# Editing a minibinder against an outer membrane protease

The target is the outer membrane protease, receptor for phage OX2, from Candidatus Hamiltonella defensa.

Target sequence: MKKTLIYSVLAMGSMVGISSANAELENSLSVGYAWSSLGVIDEKNKLKTNKDAGPKGINLKYRYEIDNQLGIITSFTYLRKKDDLLVKIGSTDINYSLNFNYYSLLIGPTYRFNEWVSGYAALGFVHSKVKEAAKFINIDEKADNKKNGFAGMIGFQVNPMTNIVIDGSFEYAKSVYGKKAKVWSIGLGYRF

Starting binder sequence: DLYARRLDQLKKDTAILFDQPDSIIAENPELSDDEIKALYKQVLAFFIDNMTVIMMDKYEPDN

All structures and changes in binding described here come from computation, not measurement.

## 1. M51->F

The starting design is the first reference. Which tag fits the M51->F candidate, in binder helix 2: better, worse or tie?

Prediction: Worse. M51 rests against target Y96, but with phenylalanine the binder cannot be placed reliably, so the new contacts are unknown. A rigid ring may fit poorly where a flexible chain lay. M51 stays.

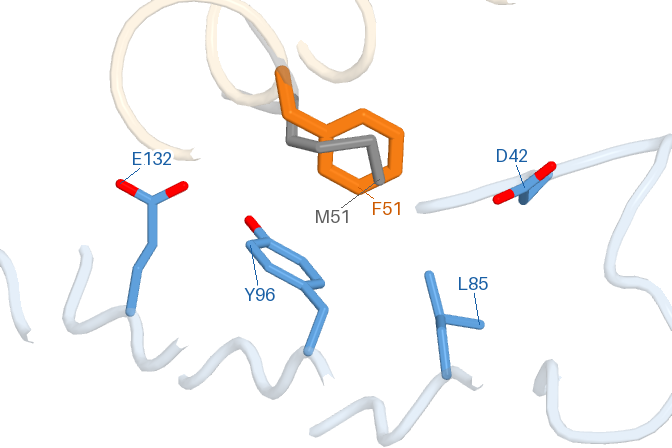
Binder edit M51->F near target L85, Y96 and E132, with the old side chain gray, the new one orange and target residues blue. In every panel, a dashed line is a polar contact in that particular model; the text counts only contacts that most of the models share.

## 2. F47->W

How would F47->W, in helix 2, change the interaction with the target?

Prediction: It likely wouldn't change it. Both rings cover target V87, I94 and Y96. Elsewhere, hydrogen bonds form to the target backbone at K88, S91 and T92, while binder T14 and L44 each loosen their packing. The patch seems to accept a larger ring without rewarding it. F47 stays.

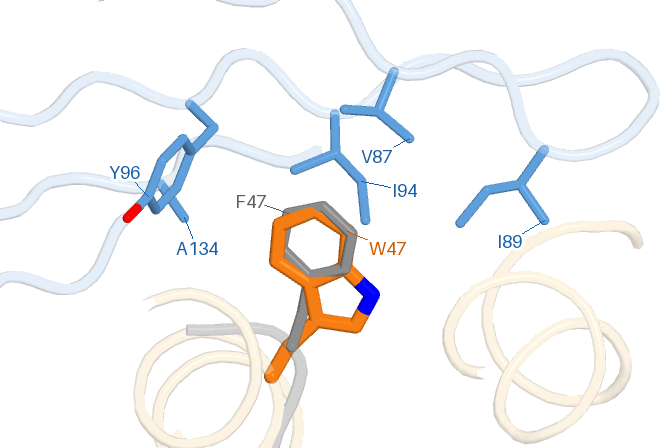
Binder edit F47->W beside target V87, I94 and Y96.

## 3. E60->F

After E60->F, in the loop following helix 2, is the binder expected to attach better than before?

Prediction: Yes, it attaches better. Glutamate hydrogen-bonds to target S36 and touches A181. Phenylalanine gives up that bond but nestles among S36, P55, F100, V176, K179 and A181, and binder Y59 now reaches F100 too. This largely nonpolar site probably suits a ring better than a charge. The candidate becomes the reference.

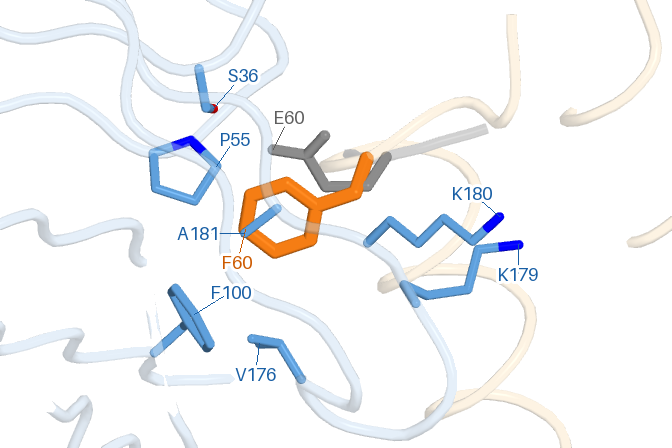
Binder edit E60->F among target S36, P55, F100, V176, K179 and A181.

## 4. L44->R and M51->L

Is the candidate with L44->R and M51->L, both in helix 2, better, worse or a tie?

Prediction: Much worse. L44 sits among target I94, A134, F136, I139, D140 and E141. Arginine forms a salt bridge with E141 but leaves I94, A134 and D140, and binder K37 and Y40 lose their packing. L51 still meets target Y96. A charge disrupting a hydrophobic cluster is a plausible cause, though the two edits cannot be separated. Neither is kept.

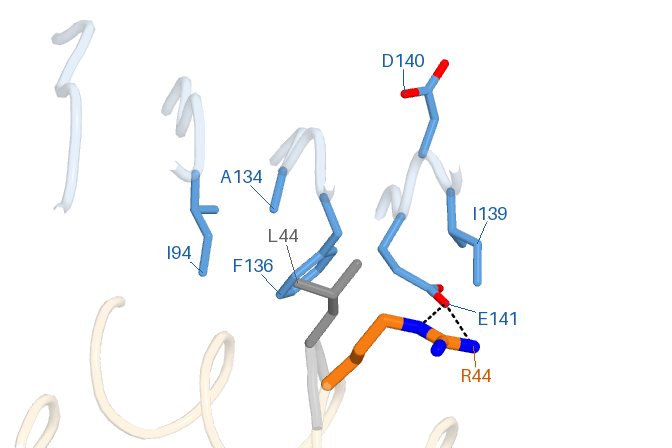
Binder edit L44->R near target I94, A134, F136, I139 and E141.

## 5. M51->S

What would M51->S, in helix 2, do to the interaction?

Prediction: It would weaken it. Serine still touches target Y96, while binder F18 slips off target I89. With both a small polar residue and a bulky ring faring worse here, methionine's flexible, nonpolar length may be what suits the site. M51 stays.

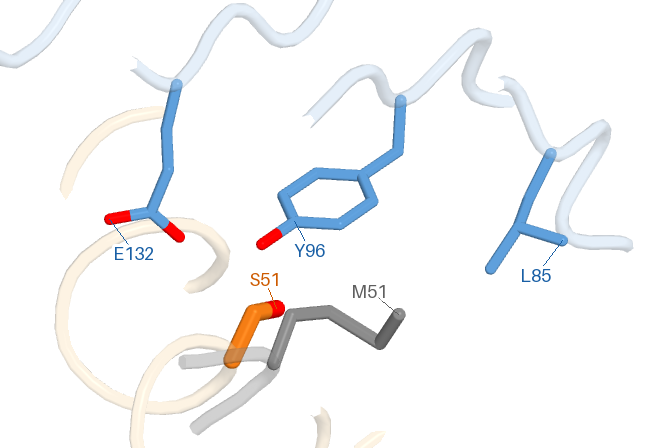
Binder edit M51->S beside target L85, Y96 and E132.

## 6. D62->W

Would you expect the binder to attach better after D62->W, in its C-terminal loop?

Prediction: No, about as before. Aspartate only grazes target K182 in this comparison, whereas tryptophan lies against S36, S37 and K182. Added contact at a probably mobile chain end seems to count for little. D62 stays.

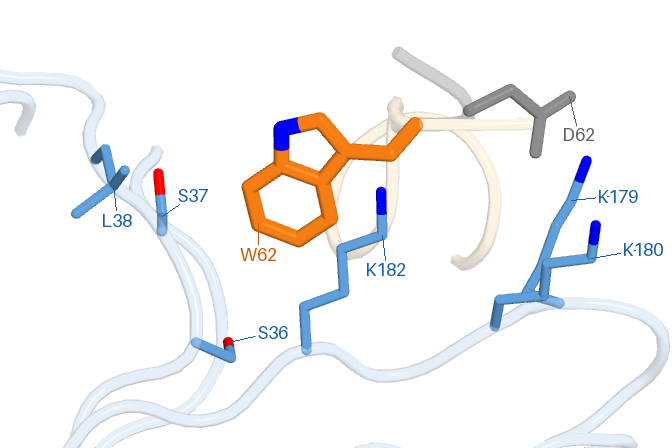
Binder edit D62->W near target S36, S37 and K182.

## 7. R6->Q and K58->R

How would you tag the candidate carrying R6->Q in helix 1 and K58->R in helix 2: better, worse or tie?

Prediction: Better. Position 6 has no lasting contact with the target in either form. K58 brushes target D83, R58 brushes A53 instead, and binder Y59 loses its packing against D83. These contacts do not explain the gain, and neither edit can be credited alone. Both enter the reference.

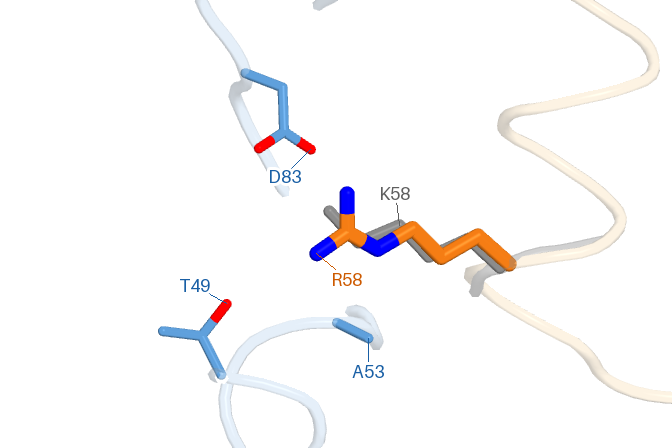
Binder edit K58->R near target T49, A53 and D83.

## 8. K11->R

How would the interaction respond to K11->R, in helix 1?

Prediction: It would probably stay the same. Both side chains lie across target V87 and I89. Arginine adds a hydrogen bond to the backbone of target K88, while binder N63 loses a backbone bond to target K182. The packing that both long chains provide may be what matters here. K11 stays.

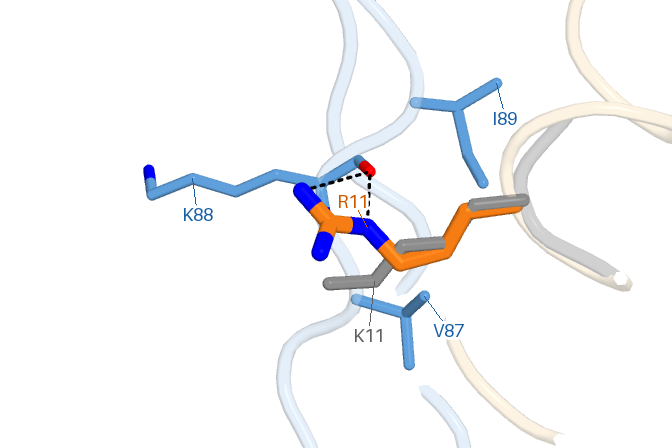
Binder edit K11->R beside target V87, K88 and I89.

## 9. F47->N

With F47->N in helix 2, is the binder predicted to attach better?

Prediction: No, it attaches far less well. Phenylalanine covers target V87, I94 and Y96, whereas asparagine keeps no stable contact with the target. Small gains at binder K11 and Y59 do not compensate. Since tryptophan ties here, the patch appears to need a large hydrophobic cover. F47 stays.

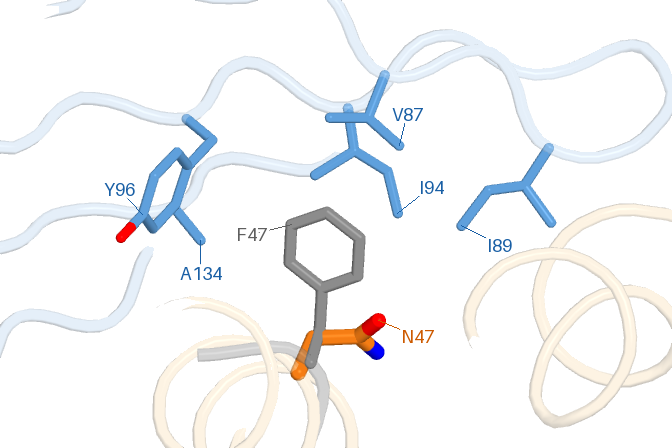
Binder edit F47->N facing target V87, I94 and Y96.

## 10. P21->V

Better, worse or tie: which describes P21->V, in helix 1?

Prediction: Better. Neither residue makes a sustained contact with the target, and the only change elsewhere is a lost backbone hydrogen bond between binder N63 and target K182. The contacts offer no explanation. Valine restores the backbone NH that proline lacks and might steady the helix, but that is conjecture. V21 joins the reference.

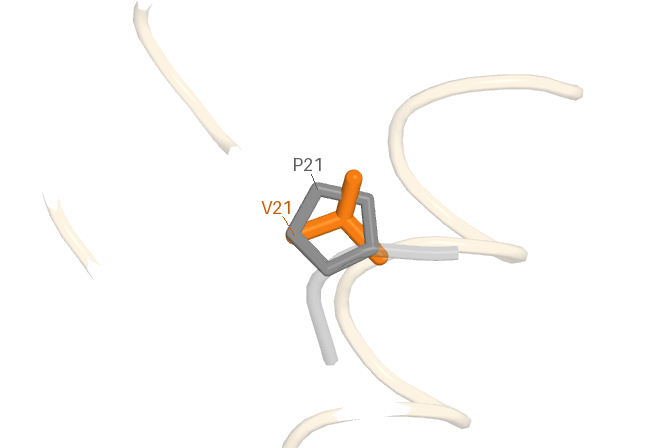
Binder edit P21->V, with no target residue close enough to draw.

## 11. F60->H

What effect would F60->H, in the C-terminal loop, have on the interaction?

Prediction: It would weaken it. Histidine keeps target P55, K179 and A181 but loses S36, F100 and V176, and binder D62 loses its salt bridge with K179. Like glutamate earlier, this smaller, more polar ring misses F100 and V176, which suggests that reaching them with a hydrophobic group matters. F60 stays.

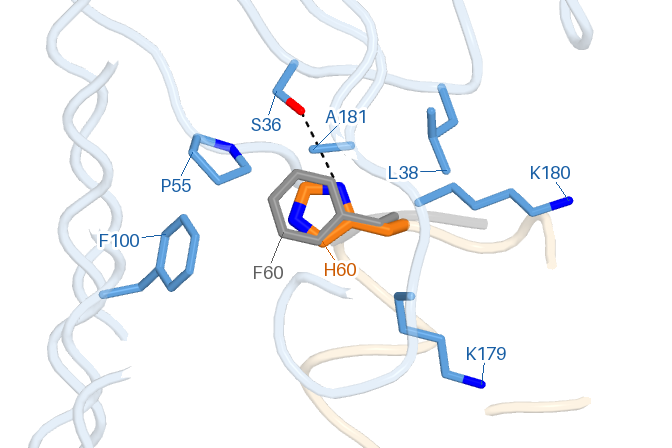
Binder edit F60->H near target S36, P55, F100, K179 and A181.

## 12. Y40->V and I48->K

Can you say whether the binder attaches better after Y40->V and I48->K, both in helix 2?

Prediction: No, it attaches less well. V40 retains tyrosine's partners, target F136 and I139. K48 stays beside target E132, E141 and K142, but trades isoleucine's contacts with A133 and A134 for A143 and forms no salt bridge with either glutamate. Lost nonpolar packing at 48 may be responsible, although the smaller residue at 40 could contribute. Both edits are dropped.

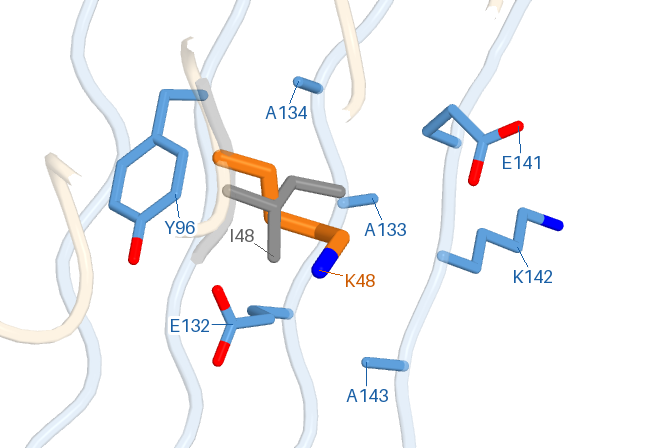
Binder edit I48->K near target E132, A133, A134, E141, K142 and A143.

## 13. Y40->W

Which tag would you give Y40->W, in helix 2: better, worse or tie?

Prediction: Tie. Tryptophan leans on target F136 and I139 just as tyrosine does, while binder F47 loses touch with target I89. The larger ring finds no new partner, which may be why it adds nothing. Y40 stays.

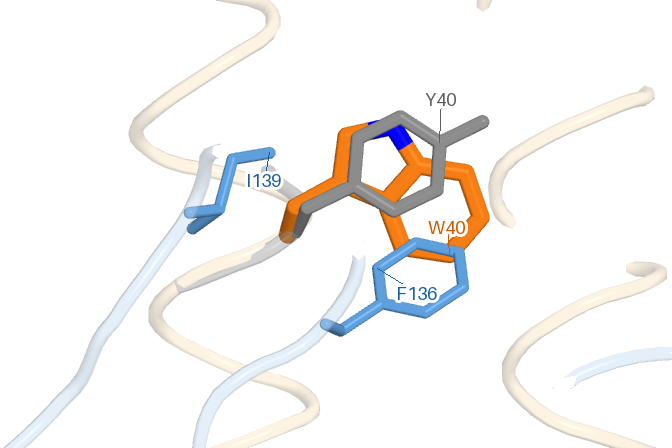
Binder edit Y40->W beside target F136 and I139.

## 14. A15->M

How would A15->M, in helix 1, alter the interaction?

Prediction: It likely wouldn't alter it. Alanine only just reaches target I89, and methionine settles against it. Binder K11, T14 and F18 already surround that residue, so further cover may be redundant. A15 stays.

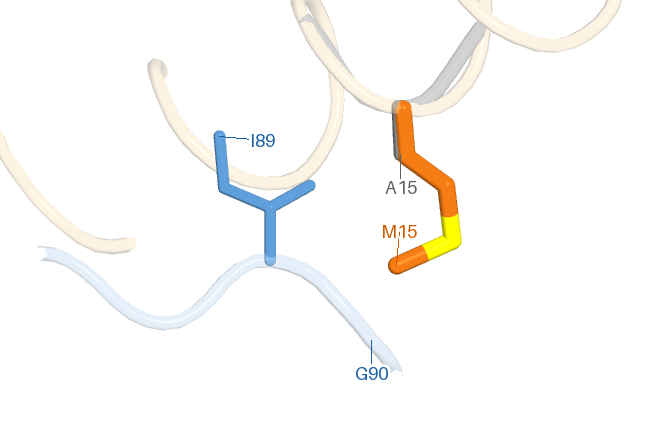
Binder edit A15->M near target I89 and G90.

## 15. L44->M and P61->S

After L44->M in helix 2 and P61->S in the following loop, is the binder expected to attach better?

Prediction: No, it attaches much less well. M44 keeps target I94, A134, F136 and E141 and adds K135, but loses I139 and D140. Position 61 merely skims target S37 either way. Binder I48 also leaves target A133, and binder D62 loses its bridge to K179. Methionine may fit less snugly than branched leucine, or serine may loosen the loop; this pair cannot show which. Neither edit is kept.

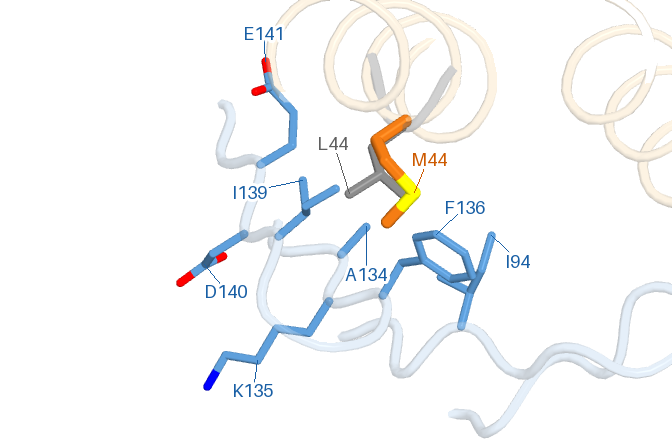
Binder edit L44->M among target I94, A134, K135, F136, I139 and E141.

## 16. M55->A and D62->E

Is the candidate with M55->A in helix 2 and D62->E in the C-terminal loop better, worse or a tie?

Prediction: Worse. M55 spans target D83, L85, Y96 and L98, whereas alanine scarcely reaches L98, and binder M56 loses L98 too. E62 gives up aspartate's salt bridge, only brushing target K179 and K180. A gap in the packing, the lost bridge or both could account for the decline. The reference stands.

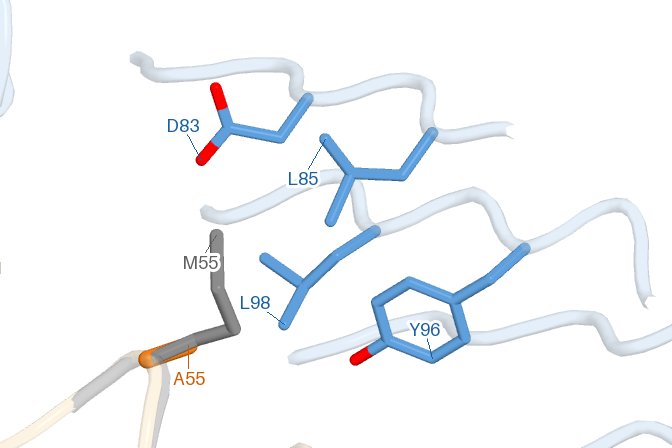
Binder edit M55->A facing target D83, L85, Y96 and L98.

## The resulting design

The best design is candidate 10, which carries R6->Q, P21->V, K58->R and E60->F. It is predicted to bind far better than the start, and its interface is modelled with confidence.

Final binder sequence: DLYARQLDQLKKDTAILFDQVDSIIAENPELSDDEIKALYKQVLAFFIDNMTVIMMDRYFPDN

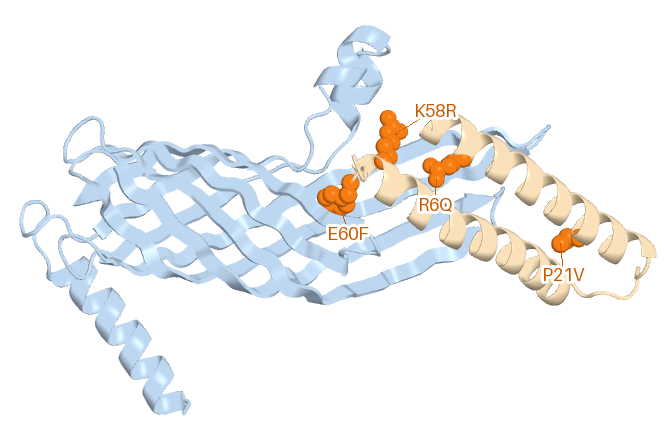
The whole final complex, with the target pale blue, the binder pale orange and side chains that differ from the start as orange spheres.

## What this target wants from a binder

The predictions favor a helix that lays hydrophobic side chains across the target's strands, with a ring in the loop just beyond it. Binder position 47 wants a large aromatic residue, F or W, over target V87, I94 and Y96. Position 51 does best with methionine against Y96, and position 60 with phenylalanine reaching P55, F100 and V176.

The predictions also favor retaining binder L44 by target I94, F136 and I139, I48 over A133 and A134, and M55 across L85, Y96 and L98, though these were changed only in paired edits. Binder F18, M56 and Y59 add packing, K41 and D57 form salt bridges with target E141 and K179, and T52 hydrogen-bonds to E132; none of these was varied. Q6 with R58, and V21, are favored for reasons the contacts leave open.

What the predictions discourage is putting small, polar or charged residues into the hydrophobic positions, even when a salt bridge results, or a phenyl ring at 51. Extra bulk at binder positions 15, 40 and 62 is tolerated but brings no predicted gain.